Engineer: The target is an archaeal FeS cluster biogenesis domain-containing protein, and the binder is an 83-residue minibinder.

Target sequence: MEIRVGKGSVTIDDKILERVGKNFIVLKLTTESGPCTDAMCQIITTAEAEIKDSIDPDLLTFQLSGGYLAMDPAVYRSIDRGRQSVSIRAGRKSPLTVRNFSFVQ

Starting binder: DPRFNPFDLPEELMDAIAEEWRNNKPDYAEIEVRDRRGRRYDLVIRRDPRDPDILSVDVFLIVERDGRPVPVFVGTELFRLRQ

Structure prediction before any mutation:
Amino acid sequence: MEIRVGKGSVTIDDKILERVGKNFIVLKLTTESGPCTDAMCQIITTAEAEIKDSIDPDLLTFQLSGGYLAMDPAVYRSIDRGRQSVSIRAGRKSPLTVRNFSFVQ
Amino acid sequence: DPRFNPFDLPEELMDAIAEEWRNNKPDYAEIEVRDRRGRRYDLVIRRDPRDPDILSVDVFLIVERDGRPVPVFVGTELFRLRQ
Repeated sequence: MEIRVGKGSVTIDDKILERVGKNFIVLKLTTESGPCTDAMCQIITTAEAEIKDSIDPDLLTFQLSGGYLAMDPAVYRSIDRGRQSVSIRAGRKSPLTVRNFSFVQ
Repeated sequence: DPRFNPFDLPEELMDAIAEEWRNNKPDYAEIEVRDRRGRRYDLVIRRDPRDPDILSVDVFLIVERDGRPVPVFVGTELFRLRQ
């Protein structure tokens, strides 16, 4: 299933649509420390996906077949401004993975 | 469509950003950098308006189109400044 997100898109595997039911697939920014020099450390900014039964009301929401896709405004901005074709994938019981996301401020 | 991979940030880009910071401590700067494969980048360095310990760097890869250099926006890299 492909969902338009501003000037970009999010594609979700059918297996995930079954797993989500009436719940939410949540895309959130995450940060972690990257390499350092003497002057600075990289902050690695990525998107992660998780199925939740409730969400922060500040998230942007999109209708799926039975449930919802929800995301941080910063994730929306990155997909829109970057014109990105992001995909959410999973194995049978594995955690969700997000592909083709790049942070855009 | 290859996306910029922050885990594979070329060392030349990070070193150039760090050197610009050490020398000038800019609120805004634009620099050109080449990686070791000869690819050209334009970097737009800004200090984050909400957190002065954060630099925000917009990364542009310079590609040739019709014999002219054209910047292609590939993403934003963030850095935490050290004392």

How does this design sit?

Analyst: Its fourth strand and the following loop run along the target, with binder Thr76, Leu78, Arg80 and Arg82 making backbone hydrogen bonds to target Phe103, Ile43, Cys41 and Ala39, respectively. The binder's first helix, Phe79 and Leu81 gather around target Met40, while its opening loop reaches target Glu32, Gln42 and Ile44. Every structure and binding outcome here is a computational prediction, not a measurement. The starting design is our first reference.

Engineer: For the first trial, evaluate the effect of F79I/R82Q on predicted affinity.

Analyst: Predicted affinity decreases sharply. Binder Phe79 lies against target Met40, Cys41 and Gln42, whereas isoleucine reaches only Met40. Binder Gln82 keeps most of arginine's contacts but loses the hydrogen bond to the target's Thr37 backbone. Either replacement could be responsible.

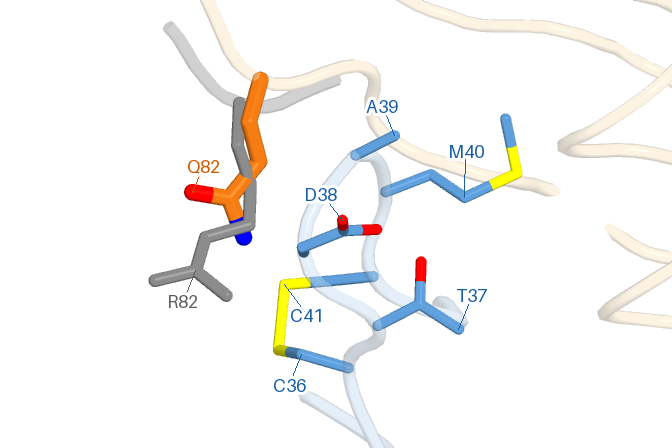
R82Q beside target Cys36 through Cys41, with the old side chain gray, the new one orange and target residues blue. Dashes in these pictures mark polar contacts in a single prediction; the text counts only contacts that most of the models share.

Engineer: Does I54M/R80Y strengthen the binder's modelled hold?

Analyst: No, predicted binding stays roughly where it is. On the binder's third strand, Met54 settles against target Ile43, while binder Leu78 loses its packing there. Binder Tyr80 keeps arginine's backbone bond to target Cys41 and its contact with Ile43, so this may simply trade one nonpolar contact for another.

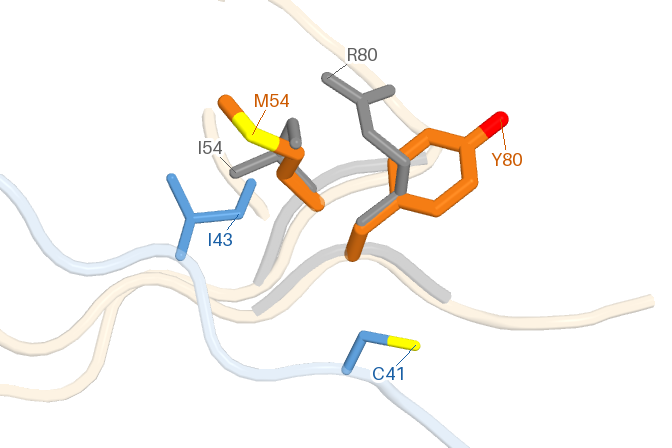
R80Y and I54M with target Cys41 and Ile43.

Engineer: Would R3K/T76K be expected to bind less well than the reference?

Analyst: Yes, less well, by prediction. Binder Arg3 bonds to the target's Arg83 backbone and touches Gln84 and Asn100, while binder Thr76 lies along target Phe103 through Gln105. Neither lysine holds a lasting contact, and their effects cannot be separated.

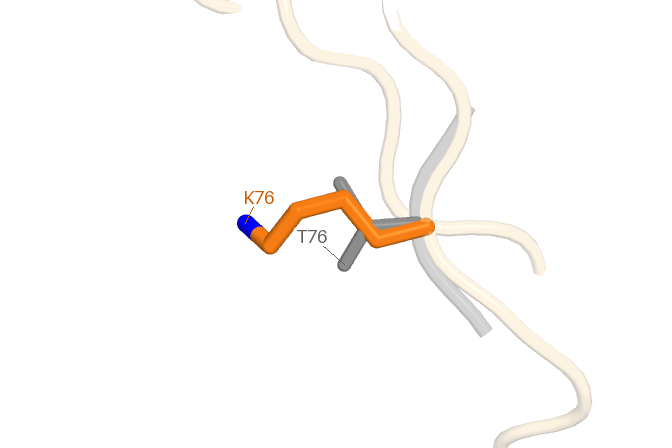
T76K, with the old binder overlaid on the new pose and no target residue near enough to draw.

Engineer: Would ordering R22L/L78H give me a better predicted binder?

Analyst: No, a worse one is predicted. Binder position 22, on the helix, trades a salt bridge with target Asp38 for contact with Ala39. Binder His78 keeps the backbone pairing with target Ile43 but loses leucine's contact with Phe103. A polar ring may suit that hydrophobic patch poorly, though this trial does not isolate it.

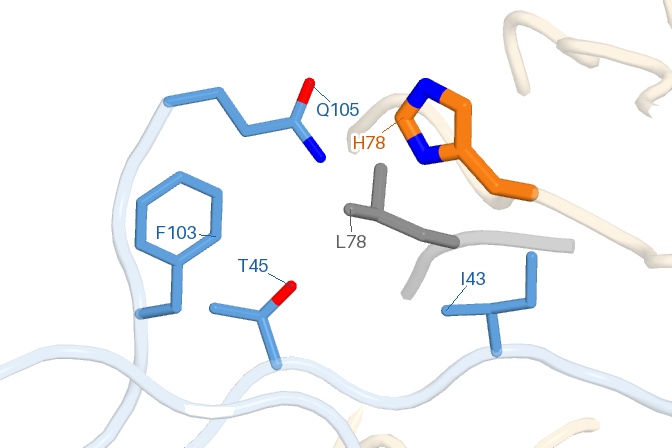
L78H with target Ile43, Thr45, Phe103 and Gln105.

Engineer: Describe the change in predicted affinity from L9F/F79V.

Analyst: Predicted affinity falls steeply. In the binder's opening loop, Phe9 touches target Gln42 as leucine does, but binder Val79 gives up target Cys41 and Gln42. The resemblance to isoleucine there suggests that short, beta-branched side chains lack the necessary reach, although both come with a second replacement.

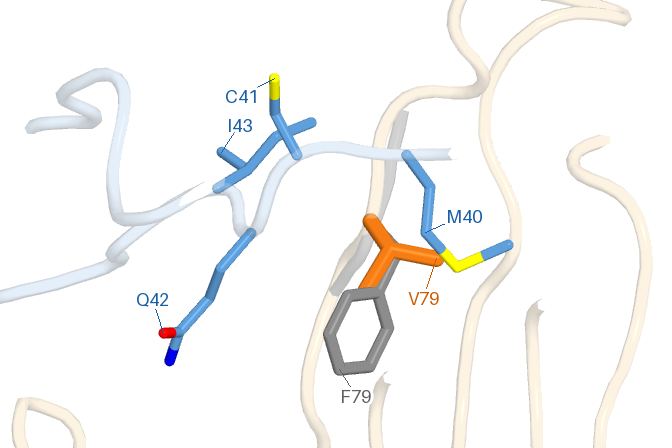
F79V with target Met40, Cys41, Gln42 and Ile43.

Engineer: Evaluate what L9Y does to computed affinity.

Analyst: Computed affinity decreases. Binder Tyr9 loses leucine's contact with target Gln42. Nearby, binder Pro6 lets go of target Gln42 and Ile44, and binder Phe7 leaves target Glu32. The larger, hydroxyl-bearing ring probably displaces the opening loop.

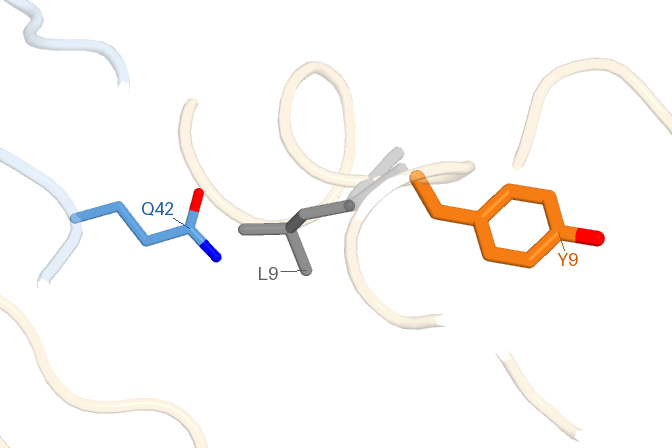
L9Y with target Gln42.

Engineer: Does I17V/L55V strengthen predicted binding?

Analyst: No, predicted binding is about unchanged. Binder Val17 still reaches target Met40 from the helix. Binder Leu55, on the third strand, only grazes that methionine, so shortening it appears to sacrifice little.

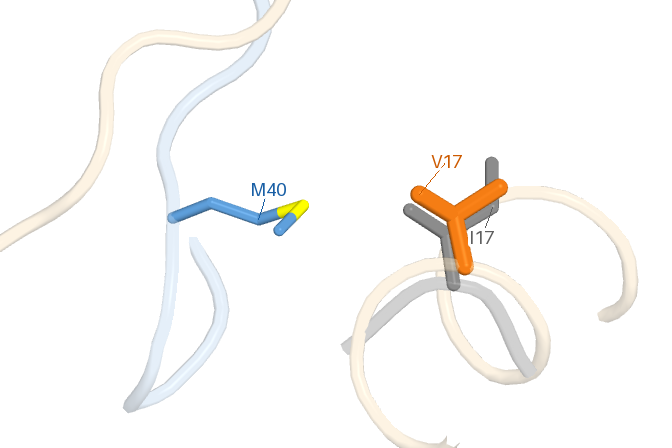
I17V with target Met40.

Engineer: Would G75L/E77Q be predicted to bind less well than the reference?

Analyst: No, it is predicted to bind better, and it becomes the reference. Binder Gln77 keeps glutamate's hydrogen bond to target Gln42, rests against that residue, and adds a bond to the target's Ile43 backbone. An amide can donate a hydrogen bond where a carboxylate cannot, which may explain the gain. Binder Leu75 only brushes target Ser102 through Val104, but it could contribute too.

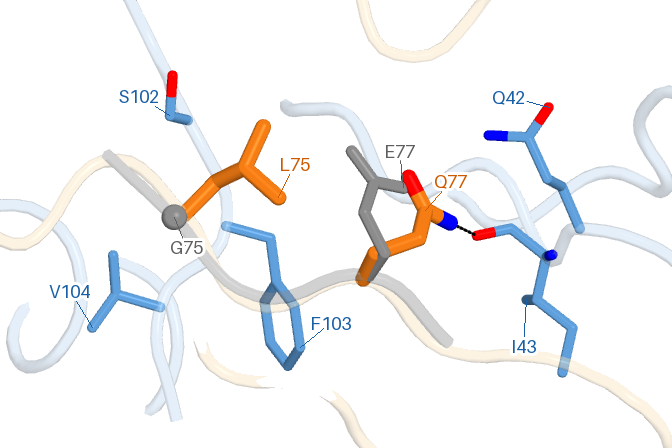
E77Q and G75L with target Gln42, Ile43 and Ser102 through Val104.

Engineer: Would ordering I17V/L81Y improve on that reference in predicted binding?

Analyst: No, expect a much worse binder. Both new side chains still touch target Met40, but binder Trp21 loses that residue, binder Arg22 loses its salt bridge, and binder Phe79 loses target Cys41. Since I17V is tolerated in its earlier pairing, the likelier cause is bulky tyrosine crowding this cluster.

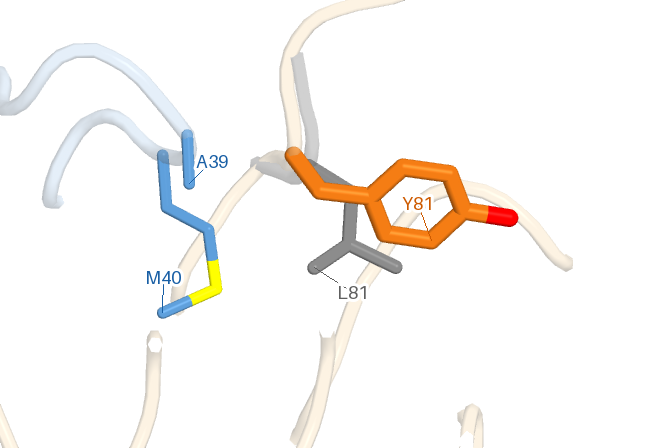
L81Y with target Ala39 and Met40.

Engineer: Describe how predicted affinity responds to F79M.

Analyst: Predicted affinity holds steady. Binder Met79 touches target Met40 and Gln42, though not Cys41, and binder Gln77 loses its hydrogen bond to target Gln42. A long, flexible hydrophobic chain seems able to replace the ring, spanning a distance that isoleucine and valine do not.

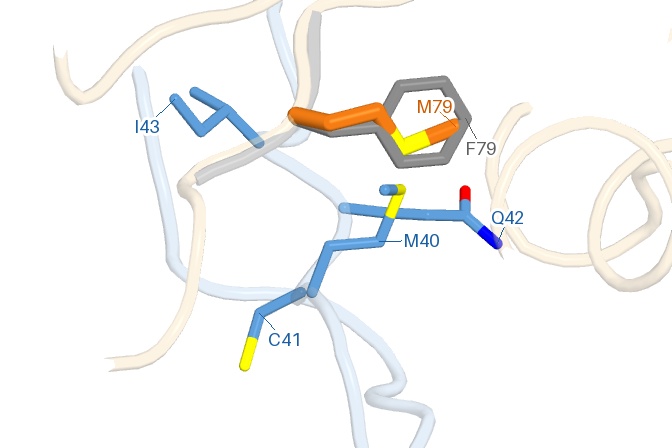
F79M with target Met40 through Ile43.

Engineer: Evaluate the effect of F4Y/F7I on modelled affinity.

Analyst: There is no discernible effect on modelled affinity. Binder Tyr4 finds a new contact with target Arg99, while binder Ile7 loses phenylalanine's contact with target Ile44. These loop changes may cancel, or both may matter little.

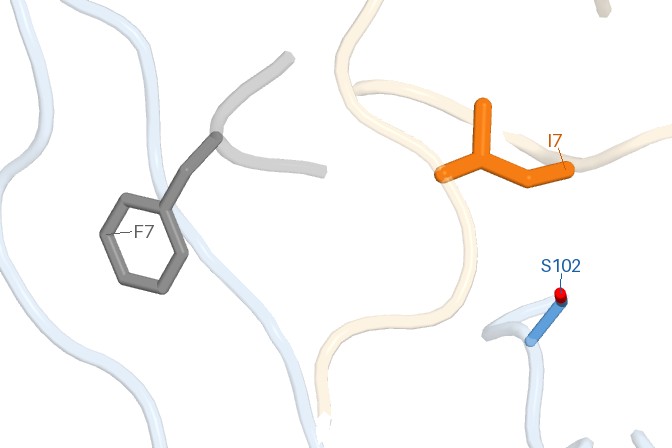
F7I with target Ser102, the old binder overlaid on the new pose.

Engineer: Does F79W strengthen the predicted hold on the target?

Analyst: No, predicted binding gets weaker. Binder Trp79 still touches target Met40, Cys41 and Gln42, but target Gln42 loses its packing with binder Met14 and its hydrogen bond with binder Gln77. That bond also disappears with F79M at no evident cost, so it cannot be the whole explanation. The larger ring may crowd its neighbours.

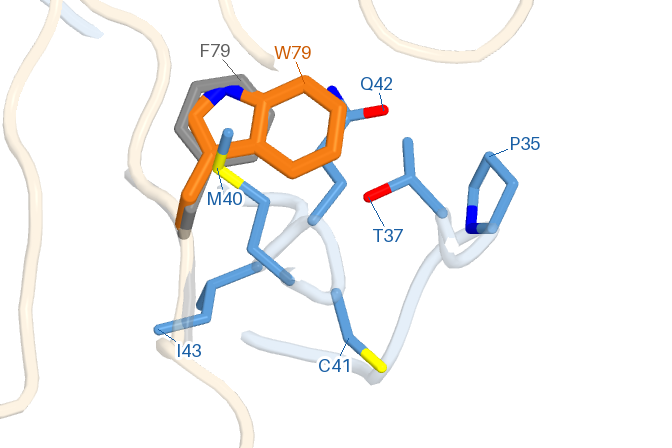
F79W with target Pro35, Thr37 and Met40 through Ile43.

Engineer: Would R22Y be expected to bind less well than the reference?

Analyst: No, it is expected to bind about as well. The salt bridge from binder Arg22 to target Asp38 disappears, and tyrosine makes no stable contact in its place. That charge pair seems dispensable, which points toward L78H as the likelier problem in R22L/L78H.

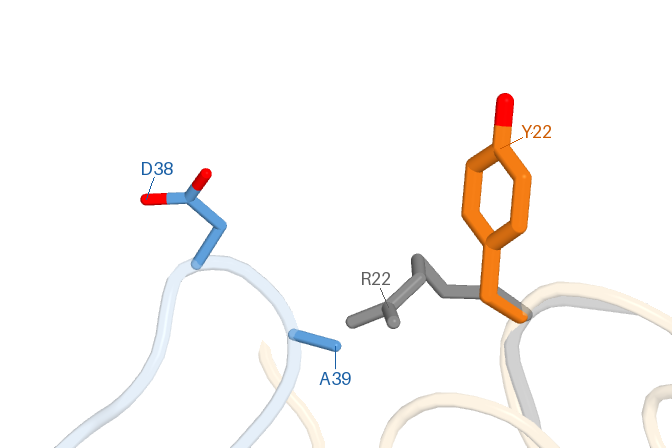
R22Y with target Asp38 and Ala39.

Engineer: Would ordering T76W give me a better binder, by prediction?

Analyst: No, a far worse one is predicted. Binder Trp76 still touches target Phe103 and Gln105, but loses the backbone pairing with Phe103, the hydrogen bond to the Gln105 backbone and the contact with Val104. Threonine's small size and hydroxyl probably let the strand lie close, which fits lysine's loss of contact here too.

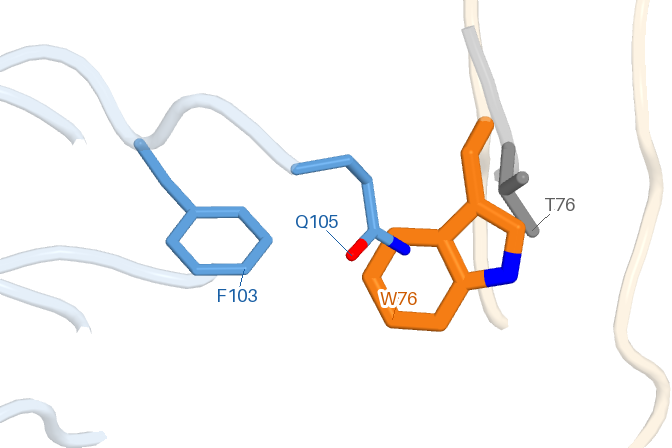
T76W with target Phe103 and Gln105, the old binder overlaid on the new pose.

Engineer: Describe the change in predicted affinity from Q77N/L81I.

Analyst: Predicted affinity falls a long way. Binder Asn77 still bonds to target Gln42 but, being shorter, no longer rests against it or reaches the Ile43 backbone. Binder Ile81 only skims target Met40, where leucine sits against it. Both replacements preserve chemistry while altering shape, and either could account for the fall.

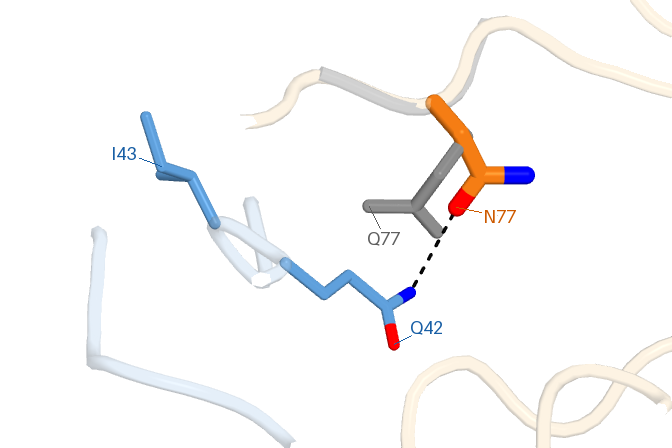
Q77N with target Gln42 and Ile43.

Engineer: Evaluate the effect of F7R on computed affinity.

Analyst: Computed affinity increases, and F7R joins G75L/E77Q in the reference. Binder Arg7 keeps the contact with target Ile44 and adds a salt bridge to target Glu32. Arginine plausibly suits this mixed surface because its hydrocarbon stem can cover the isoleucine while its charged tip meets the acid.

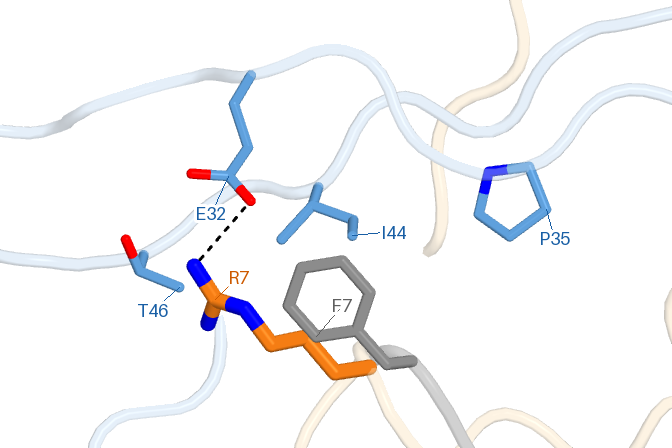
F7R with target Glu32, Pro35, Ile44 and Thr46.

Engineer: Does M14K/R82I strengthen modelled binding?

Analyst: No, modelled binding stays about level. Binder Met14 covers target Cys36, Thr37, Met40 and Cys41, whereas lysine merely grazes Gln42. Binder Ile82 loses the bond to target Thr37 but keeps its packing and the backbone pairing with Ala39. The contacts do not explain why these losses cost so little.

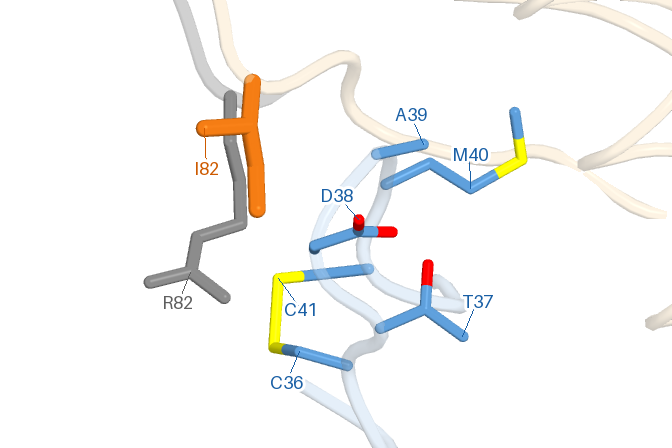
R82I with target Cys36 through Cys41.

Engineer: Would R3K/Q77F be predicted to bind less well than the reference?

Analyst: Yes, far less well in the prediction. Binder Lys3 loses arginine's contact with target Gln84. Binder Phe77 hardly meets target Gln42, and its ring cannot make glutamine's hydrogen bonds to Gln42 and Ile43. That is a plausible cause, but R3K also appears in an earlier unfavorable pair and may share responsibility.

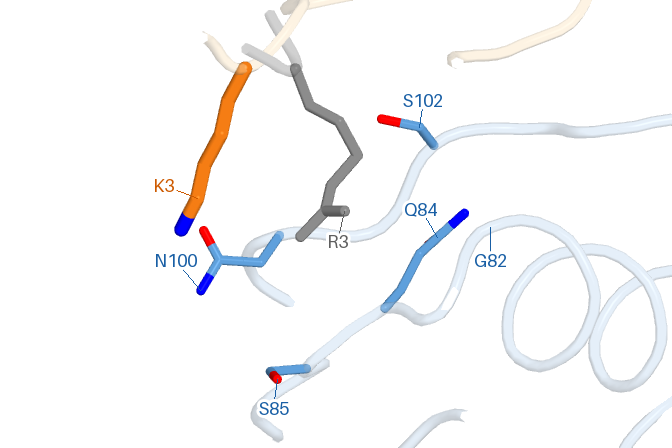
R3K with target Gly82, Gln84, Ser85, Asn100 and Ser102.

Engineer: Would ordering P6S/M14F give me a better predicted binder than I have now?

Analyst: No, an equivalent one is predicted. Binder Ser6 keeps proline's contacts and adds hydrogen bonds to the target backbone at Ile43 and Thr45. Binder Phe14 gains target Pro35 and Gln42 while losing Cys41. The added contacts bring no clear benefit, perhaps because removing proline also loosens the loop.

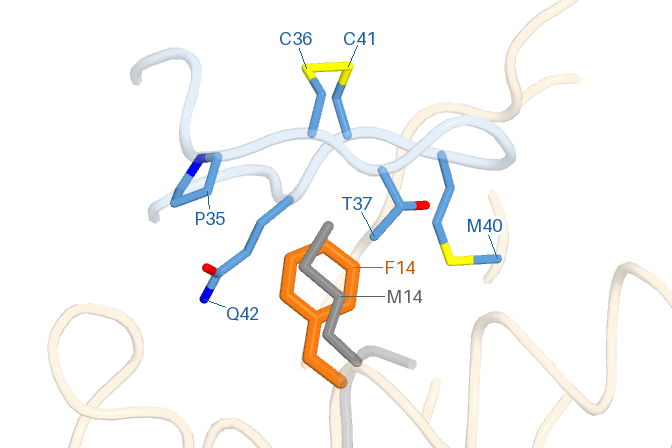
M14F with target Pro35 through Thr37 and Met40 through Gln42.

Engineer: Which design comes out best overall?

Analyst: The one carrying F7R/G75L/E77Q, which is predicted to bind far better than the start.

Final binder: DPRFNPRDLPEELMDAIAEEWRNNKPDYAEIEVRDRRGRRYDLVIRRDPRDPDILSVDVFLIVERDGRPVPVFVLTQLFRLRQ

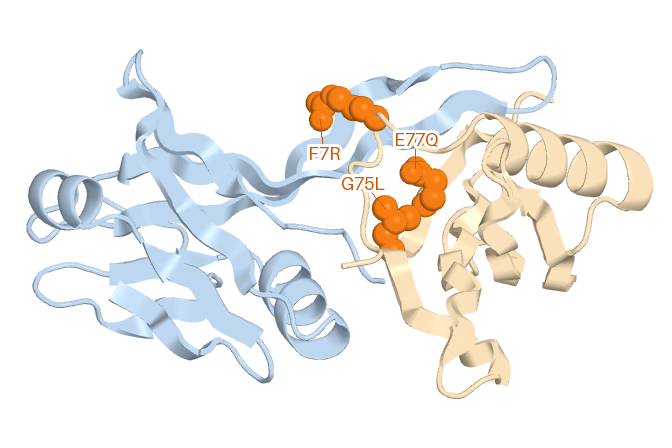
The whole final complex, with the target pale blue, the binder pale orange and the side chains changed by F7R/G75L/E77Q as orange spheres.

Engineer: What does this target want from a binder?

Analyst: The predictions favor a binder strand and adjoining loop that pair with the target backbone at Phe103, Ile43, Cys41 and Ala39, carrying closely fitted side chains. On the binder, that means small, hydrogen-bonding threonine at 76, glutamine at 77 together with leucine at 75, and phenylalanine or methionine at 79 to span target Met40 and Gln42. Leucines at binder positions 78 and 81 look worth keeping, though that evidence comes from paired replacements. In the binder's opening loop, the predictions favor Arg7 against target Glu32 and Ile44, leucine over tyrosine at 9, and tentatively Arg3.

They disfavor tryptophan at binder positions 76 and 79 and, less certainly, beta-branched residues at 79, histidine at 78, shorter or nonpolar residues at 77, and tyrosine or isoleucine at 81. Binder positions 14, 22, 80 and 82 appear more forgiving, the last two probably because their backbone bonds survive a change of side chain.